# Reading mutations at an antibody interface with a DUF4174 protein

How can an antibody grip a surface where hydrophobic side chains lie among charges of both signs? Covering the nonpolar groups is favorable, but stripping water from a charge is costly unless a partner replaces it. This site on a DUF4174 domain-containing protein from Algoriphagus poses that problem across helices, strands and loops.

Target sequence: MNWLIAFVFMSLFQKDCVPEDLLWKHRILIYTGEGDFSAWLSEDLAKDLTTRKLLYFQFREYKLRNSNFKEPIQSVAFLRKLELDPTVKEKWVLIGLDGGIKNSGIGTPTPAAIFRIIDAMPMRQFEIRPGDK

Starting antibody Fv: VH: DVQLQESGPSLVKPSQTLSLTCSVTGDITKFQSWSWIRKFPGNRLEYMGFVETSGGTYYNPSLKSRISITRDTSKNQYYLDLNSVTTEDTATYYCANLAKDYWGQGTLVTVSA VL: DIVLTQSPATLSVTPGNSVSLSCRASQSVLSVLHWYQQKSHESPRLLIKYASELVSGIPSRFSGSGSGTDFTLSINSVETEDFGMYFCQQRYESPHTFGGGTKLEIK

Structure prediction before any mutation:
Amino acid sequence: MNWLIAFVFMSLFQKDCVPEDLLWKHRILIYTGEGDFSAWLSEDLAKDLTTRKLLYFQFREYKLRNSNFKEPIQSVAFLRKLELDPTVKEKWVLIGLDGGIKNSGIGTPTPAAIFRIIDAMPMRQFEIRPGDK
Amino acid sequence: DVQLQESGPSLVKPSQTLSLTCSVTGDITKFQSWSWIRKFPGNRLEYMGFVETSGGTYYNPSLKSRISITRDTSKNQYYLDLNSVTTEDTATYYCANLAKDYWGQGTLVTVSA
Amino acid sequence: DIVLTQSPATLSVTPGNSVSLSCRASQSVLSVLHWYQQKSHESPRLLIKYASELVSGIPSRFSGSGSGTDFTLSINSVETEDFGMYFCQQRYESPHTFGGGTKLEIK
Repeated sequence: MNWLIAFVFMSLFQKDCVPEDLLWKHRILIYTGEGDFSAWLSEDLAKDLTTRKLLYFQFREYKLRNSNFKEPIQSVAFLRKLELDPTVKEKWVLIGLDGGIKNSGIGTPTPAAIFRIIDAMPMRQFEIRPGDK
Repeated sequence: DVQLQESGPSLVKPSQTLSLTCSVTGDITKFQSWSWIRKFPGNRLEYMGFVETSGGTYYNPSLKSRISITRDTSKNQYYLDLNSVTTEDTATYYCANLAKDYWGQGTLVTVSA
Repeated sequence: DIVLTQSPATLSVTPGNSVSLSCRASQSVLSVLHWYQQKSHESPRLLIKYASELVSGIPSRFSGSGSGTDFTLSINSVETEDFGMYFCQQRYESPHTFGGGTKLEIK
């Protein structure tokens, strides 16, 4: 068995991630805009993002600018499935674990504001019971 | 059922401001933005811009600072102002919600001395 | 700006025959390309969204294909009600632009 050939063959057929691949694994923040997103890129947030299962995606129209998700994505599928108009600037939506839109807003979202919204969710309160980390 | 209707003058003189109103009836609670599109003689379409219910706007750079799109949400009316018009602005003007594919019937505006 | 070039400019067809209309983008728009029909004295009507998705209520004789820069609208067995103008539009990048149109007319 030649694993190098199998590896190359698998790479040729690998599919870019769509939102459906993340159901029940991650909450998703999608932000469309050019506002100062630097707070999201801080190393200090890594644990807070992980415990909330939160992935963030900053788009400028159909182009992904920043994310804590490291695999390739189908940007059209993300933006379209979530019914975001990428021409509309300074908007965000927050997608729950079940794939439903849980909140949305105008302007550049901050980590603190998004964490408060997530922490108020029933499913999140269930997750943070003692021993759930 | 949602309906859009453009209204305003059919004739405008060069250098004046072209002002149009889009009046909307029906349940628009799921409608977030309102676009203006124009069709020139010869069937060329141009996307002019939009206004969101929240007040945010986008304008085609080709229209630069001549265009303003505003709204009055209490009246469900959306307005187009195009300053300093020339004969090149002669067109049929449409208001639309493109996400839901709702269009007005269009209104022809002629710019002529 | 992304330029959409439609060809042919005019297409004459006998009802019952099939046709294909071309739209070519000056750069990739991925699949963010839509097709509109506009009949005389009517407003545009969306036929196909995202290159290939038939809009609810549009007859199945309409179909779309392509991605990137080359797109096709196909009409199988053209009916007399299909004559009019056809436009492609990209919404991938601002400003959103339209193609110059193809006029479908009776032969």

All structures and binding outcomes here are computed predictions, not measurements. Numbering is sequential along each chain. Binder residues carry a VH or VL label, and unlabelled residues belong to the target.

At the start, VL covers Y62, V76 and R80 and makes polar contacts with E61 and K63, while VH CDR-H2 rests on the loop residues T87 and V88. Each design is built on the running best and compared with it, and mutations carry forward only where stated.

## Design 1: VH S54D

Problem: Might the VH S54D variant be expected to bind the target more poorly?

Solution: No, it should bind better. In CDR-H2, serine only grazes K91, whereas aspartate forms a salt bridge with it and packs against I106. Giving this lysine an opposite charge probably explains the gain. VH S54D carries forward into the running best.

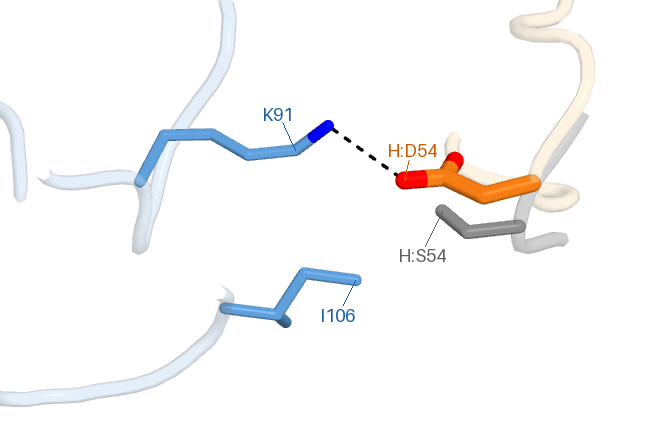
VH S54D beside K91 and I106, with the old side chain gray, the new one orange and target residues blue. In every panel, a dashed line is a polar contact in that particular model; the description keeps to bonds found in a majority of the models.

## Design 2: VL V32A

Problem: Classify VL V32A as affinity-enhancing, affinity-reducing or neutral in prediction.

Solution: Strongly affinity-reducing, as predicted. The CDR-L1 valine packs against Y62 and V76, and with alanine no reliable complex emerges. Removing two methyl groups plausibly leaves a gap in this hydrophobic contact.

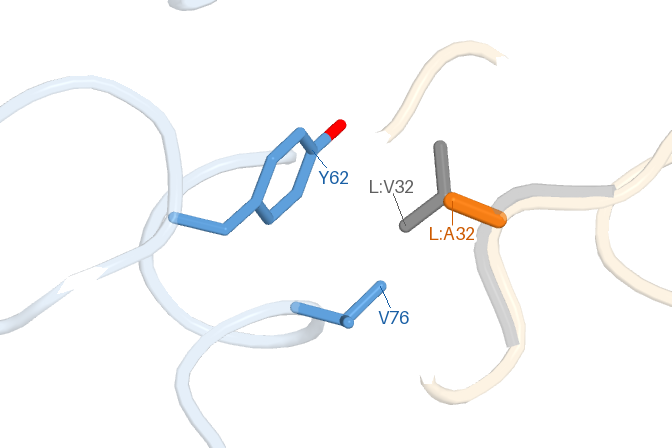
VL V32A laid onto the earlier pose, near Y62 and V76.

## Design 3: VH S33E and VH F50M

Problem: Are VH S33E and VH F50M together likely to make the binder stickier?

Solution: No, predicted binding is about the same. The CDR-H1 serine has no stable contact, and glutamate there sits near the like charge of D85. In CDR-H2, methionine packs on V88 as phenylalanine does. Both changes may be mild, or they may offset each other. Neither is kept.

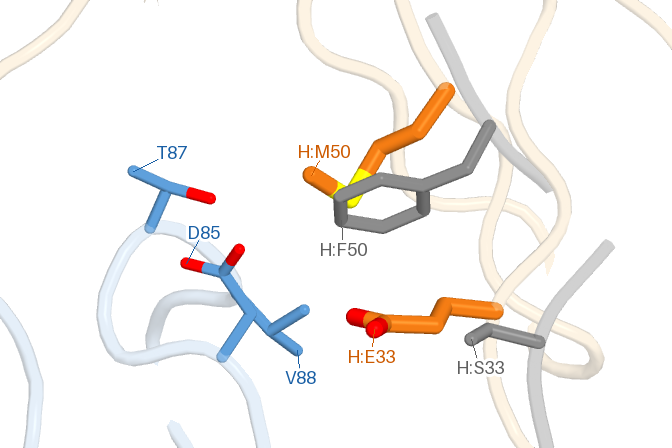
VH S33E and VH F50M with D85, T87 and V88.

## Design 4: VH Y58R

Problem: Is the interaction likely to be reinforced by VH Y58R?

Solution: No, it is predicted to be severely undermined. The CDR-H2 tyrosine packs on T87. Arginine instead makes a salt bridge with E61 and a hydrogen bond to the T87 backbone. These new contacts apparently cannot repay the lost ring packing and the cost of desolvating a charge.

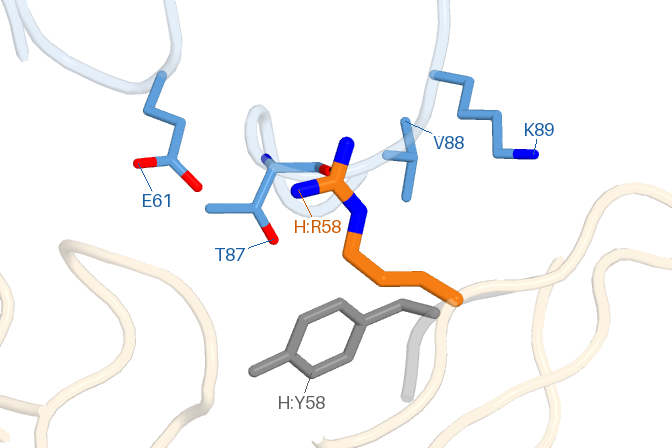
VH Y58R with E61, T87, V88 and K89.

## Design 5: VL Y50W

Problem: After the VL Y50W mutation, does predicted binding go down?

Solution: Yes, sharply. The CDR-L2 tyrosine lies against the helix residues V76 and R80, but the tryptophan variant finds no convincing pose. Aromatic character alone seems insufficient, perhaps because the larger ring fits poorly.

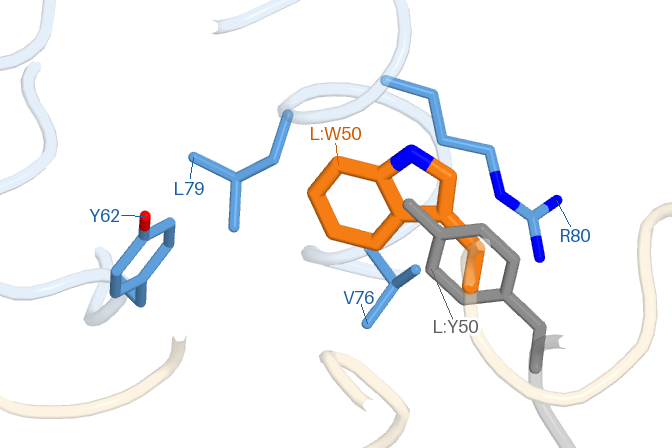
VL Y50W with Y62, V76, L79 and R80.

## Design 6: VL V32E

Problem: Is the VL V32E variant predicted to be a worse binder than the running best?

Solution: Yes, far worse. Glutamate puts a charge where valine meets Y62 and V76, and the model cannot place the binder confidently. Together with the alanine result, this suggests a need for enough nonpolar bulk to fill the spot.

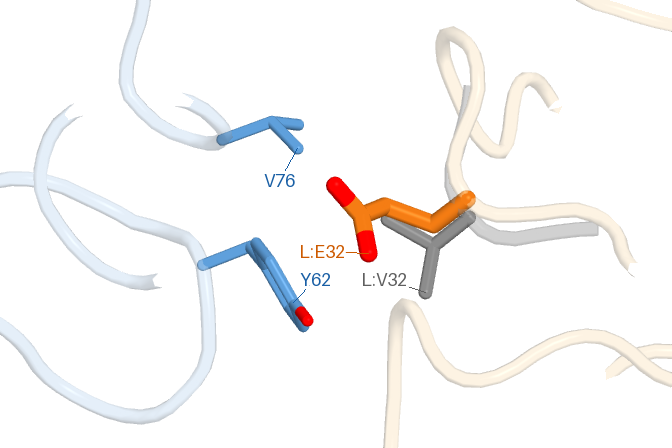
VL V32E overlaid on the earlier pose, beside Y62 and V76.

## Design 7: VH D54Q

Problem: Might VH D54Q be expected to weaken binding?

Solution: Yes, poorer binding is expected. Aspartate pairs with K91 and packs on I106, while glutamine only brushes them. Since neutral serine also does less well, the negative charge is probably what counts.

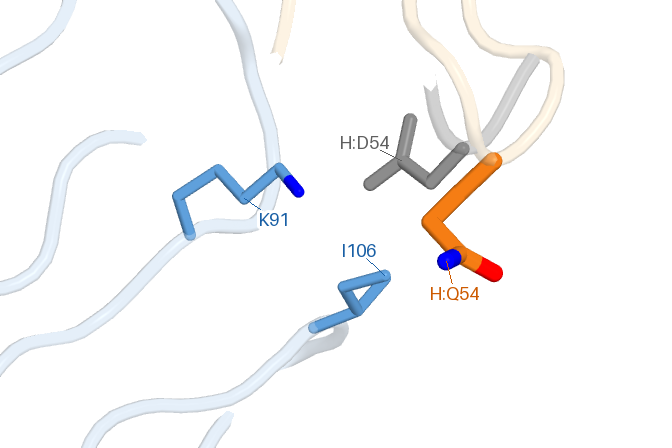
VH D54Q with K91 and I106.

## Design 8: VH S33E and VH G56L

Problem: Classify the predicted effect of VH S33E with VH G56L as affinity-enhancing, affinity-reducing or neutral.

Solution: Strongly affinity-reducing in the model. Neither original residue holds a steady target contact, and the variant has no dependable pose, so contacts do not explain the loss. Because VH S33E is tolerated in design 3, crowding or backbone strain from replacing the CDR-H2 glycine is a suspect, though that mutation is not tested alone.

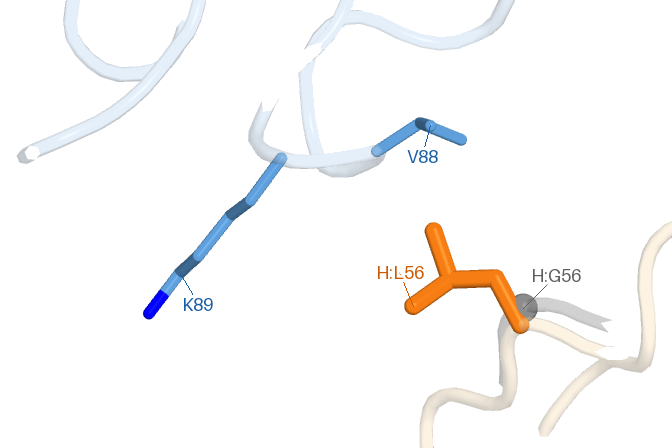
VH G56L placed on the earlier pose, near V88 and K89.

## Design 9: VH E52Y

Problem: Is VH E52Y likely to make the binder stickier?

Solution: No, likely much less sticky. In the running best, this CDR-H2 glutamate packs on V88 and joins VH D54 in pairing with K91. Tyrosine keeps the packing but cannot form the salt bridge, a plausible source of the loss.

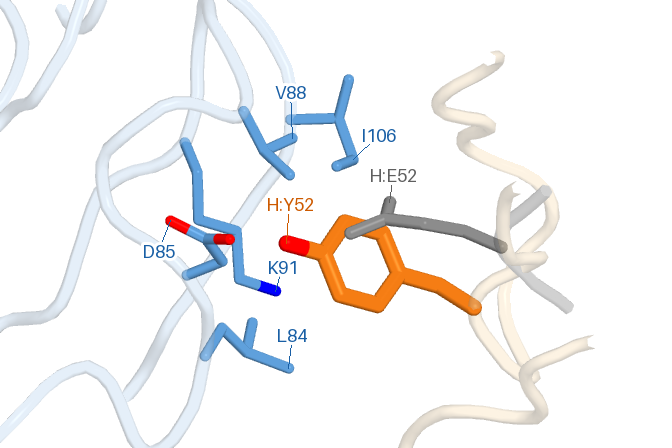
VH E52Y with L84, D85, V88, K91 and I106.

## Design 10: VH F50W and VL Y92H

Problem: Are VH F50W and VL Y92H together likely to reinforce the interaction?

Solution: No, it is expected to be greatly undermined. One mutation enlarges the ring on V88, and the other puts a smaller, more polar ring where the CDR-L3 tyrosine meets Y62. The binding arrangement becomes uncertain, and either change could be responsible.

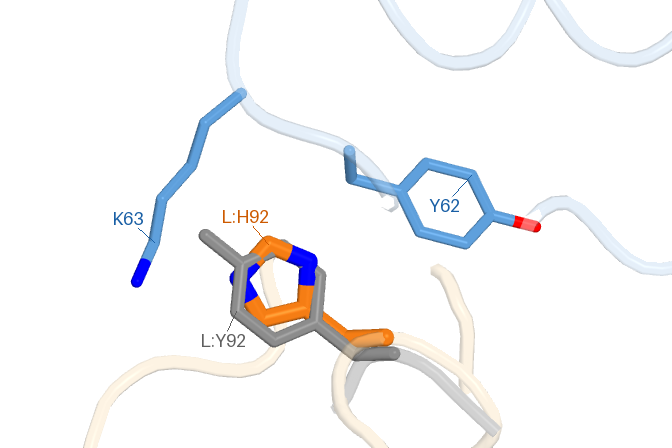
VL Y92H superimposed on the earlier pose, with Y62 and K63.

## Design 11: VL S94K

Problem: After VL S94K, does modelled binding go down?

Solution: Yes, steeply. The CDR-L3 serine hydrogen-bonds to E61 through both backbone and side chain. Lysine loses these bonds and reaches the T87 backbone instead, without pairing with E61. The salt bridges from VH E52 and VH D54 to K91 also vanish, suggesting that the long side chain shifts the whole binder.

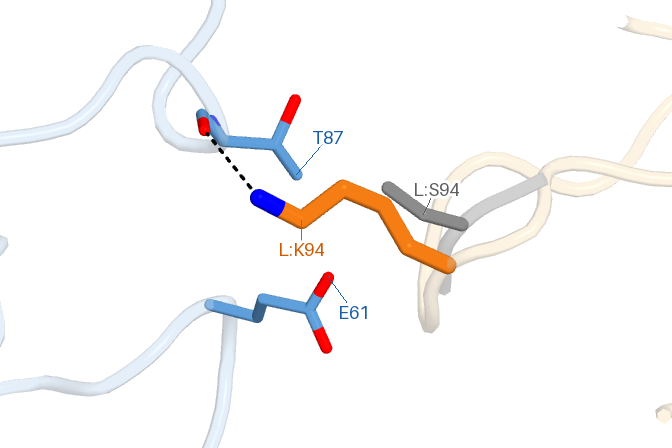
VL S94K with E61 and T87.

## Design 12: VL Y50L and VL S94N

Problem: With VL Y50L and VL S94N, is the binder predicted to be worse than the running best?

Solution: Yes, much worse. Leucine replaces the flat ring on V76 and R80, and asparagine enlarges the serine bonded to E61. No trustworthy complex results. Both positions are sensitive to other substitutions, so the blame cannot be divided.

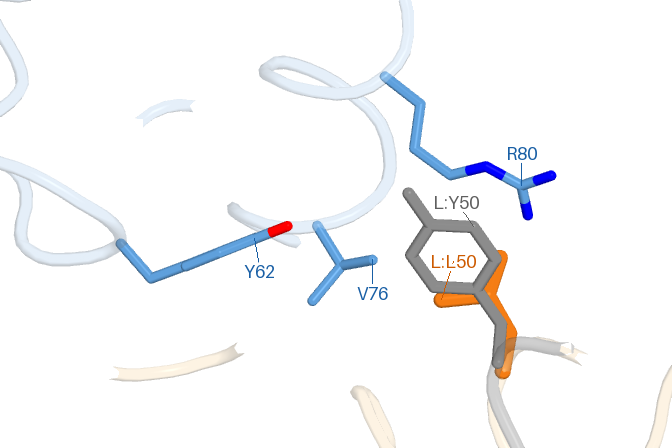
VL Y50L laid onto the earlier pose, with Y62, V76 and R80.

## Design 13: VL Y92S

Problem: Might the VL Y92S variant be expected to bind more poorly?

Solution: Yes, far poorer binding is expected. Serine removes the ring that packs on Y62, and the pose is no longer well defined. This single mutation points to the tyrosine's broad surface as important, consistent with design 10.

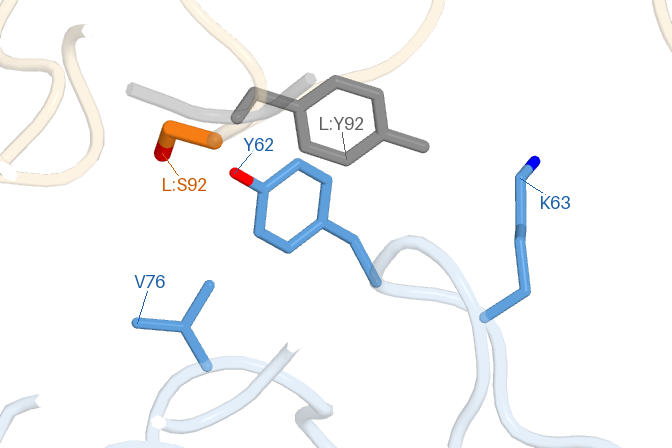
VL Y92S with Y62, K63 and V76.

## Design 14: VL Y50R

Problem: Classify VL Y50R by its expected effect: affinity-enhancing, affinity-reducing or neutral.

Solution: Strongly affinity-reducing, by prediction. Arginine replaces the ring on V76 and R80, and no credible pose is found. Repulsion from R80 may contribute, but uncharged replacements also fare badly, so tyrosine's particular shape is the broader explanation to suspect.

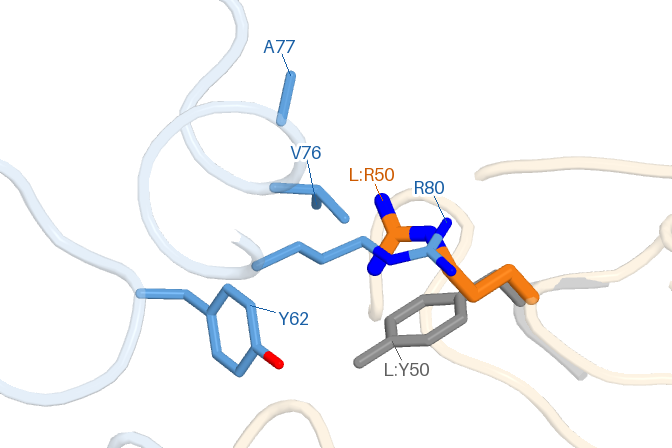
VL Y50R overlaid on the earlier pose, with Y62, V76, A77 and R80.

## Design 15: VH Q32N and VH E52Y

Problem: Are VH Q32N and VH E52Y likely to make the binder stickier?

Solution: No, likely far less sticky. In CDR-H1, glutamine packs on L84, which the shorter asparagine hardly reaches. The new tyrosine covers L84 and V88 but gives up the salt bridge to K91. VH E52Y alone causes a large predicted loss, so the asparagine's share is unclear.

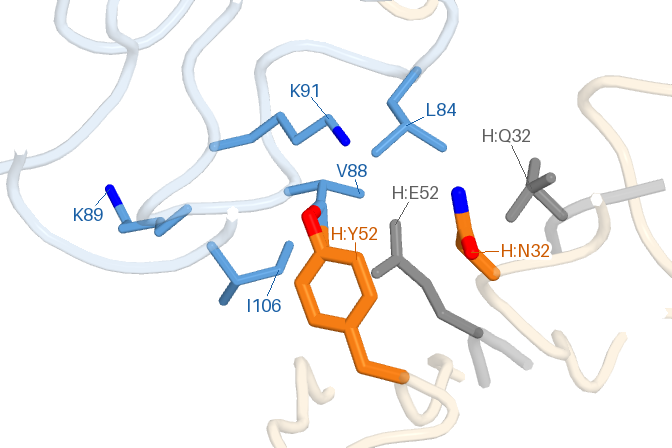
VH Q32N and VH E52Y with L84, V88, K91 and I106.

## Design 16: VH Q32K and VH A99L

Problem: Is the interaction likely to be reinforced by VH Q32K and VH A99L?

Solution: Yes, likely reinforced. Lysine keeps glutamine's packing on L84 and adds a salt bridge to E83. In CDR-H3, leucine reaches L84 where alanine has no consistent contact. Elsewhere, VH F50 gains packing on D85, and VL S94 gains a hydrogen bond to T87. Matching both the acidic and hydrophobic parts of this loop probably helps, though neither mutation is isolated. Both join the running best.

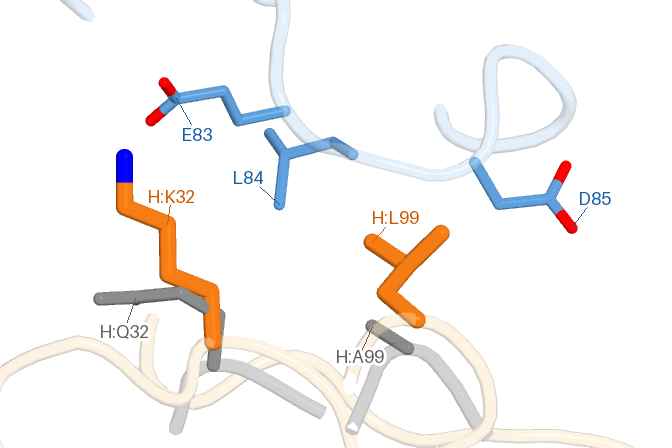
VH Q32K and VH A99L with E83, L84 and D85.

## Design 17: VH F50M and VH E52S

Problem: After VH F50M and VH E52S, does predicted binding go down?

Solution: Yes, it falls. Phenylalanine now spans D85, T87 and V88, whereas methionine meets only V88. Serine gives up glutamate's packing on V88, just skimming it and L84. VH Y58 and VL S94 also lose their contacts with T87. The grip on the loop appears to loosen, but neither mutation can be singled out.

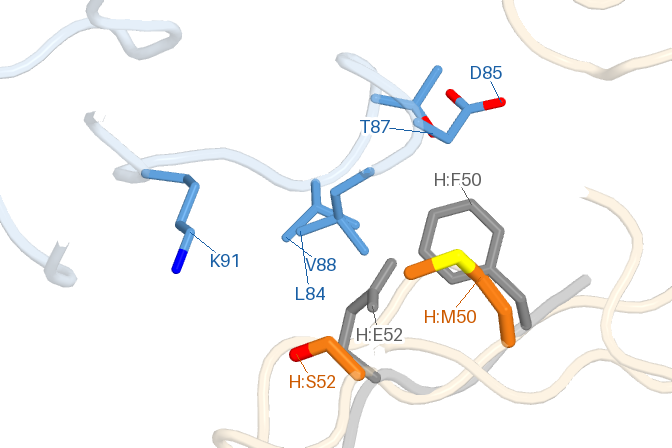
VH F50M and VH E52S with L84, D85, T87, V88 and K91.

## The overall best and what the target favors

Design 16 is the overall best, carrying VH Q32K, VH S54D and VH A99L. It has a confidently modelled interface and is predicted to bind far better than the start.

Final sequence: VH: DVQLQESGPSLVKPSQTLSLTCSVTGDITKFKSWSWIRKFPGNRLEYMGFVETDGGTYYNPSLKSRISITRDTSKNQYYLDLNSVTTEDTATYYCANLLKDYWGQGTLVTVSA VL: DIVLTQSPATLSVTPGNSVSLSCRASQSVLSVLHWYQQKSHESPRLLIKYASELVSGIPSRFSGSGSGTDFTLSINSVETEDFGMYFCQQRYESPHTFGGGTKLEIK

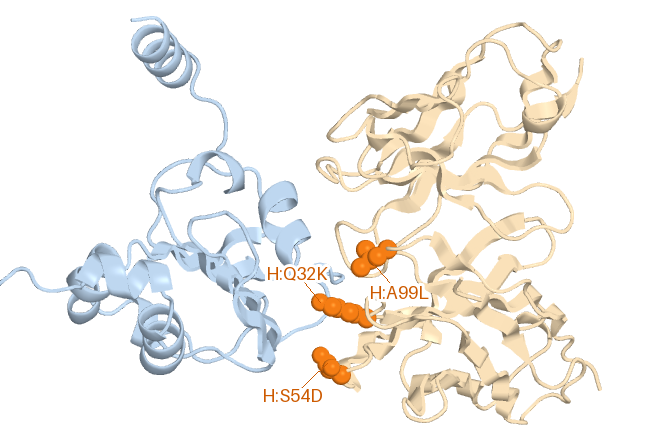
The whole final complex, with the target pale blue, the binder pale orange and side chains that differ from the start as orange spheres.

On the VL side, the predictions favor close-fitting packing: VL V32 against Y62 and V76, VL Y50 against V76 and R80, and VL Y92 against Y62. Small, polar VL S94 suits E61.

On the VH side, they favor rings on the target loop, VH Y58 on T87 and VH F50 across D85, T87 and V88, although methionine is tolerated at the latter position in one pairing. K91 favors an acidic partner at VH position 54. VH E52 is worth retaining on V88, even though its own salt bridge to K91 is absent from the final model. A lysine at VH position 32 and a leucine at VH position 99 together suit E83 and L84.

The predictions disfavor shrinking, enlarging or charging the snug VL contacts, trading the VH Y58 ring for a salt bridge, and possibly adding bulk at VH G56. They favor adding complementary charge and nonpolar surface where contact is light, while preserving the packing already in place.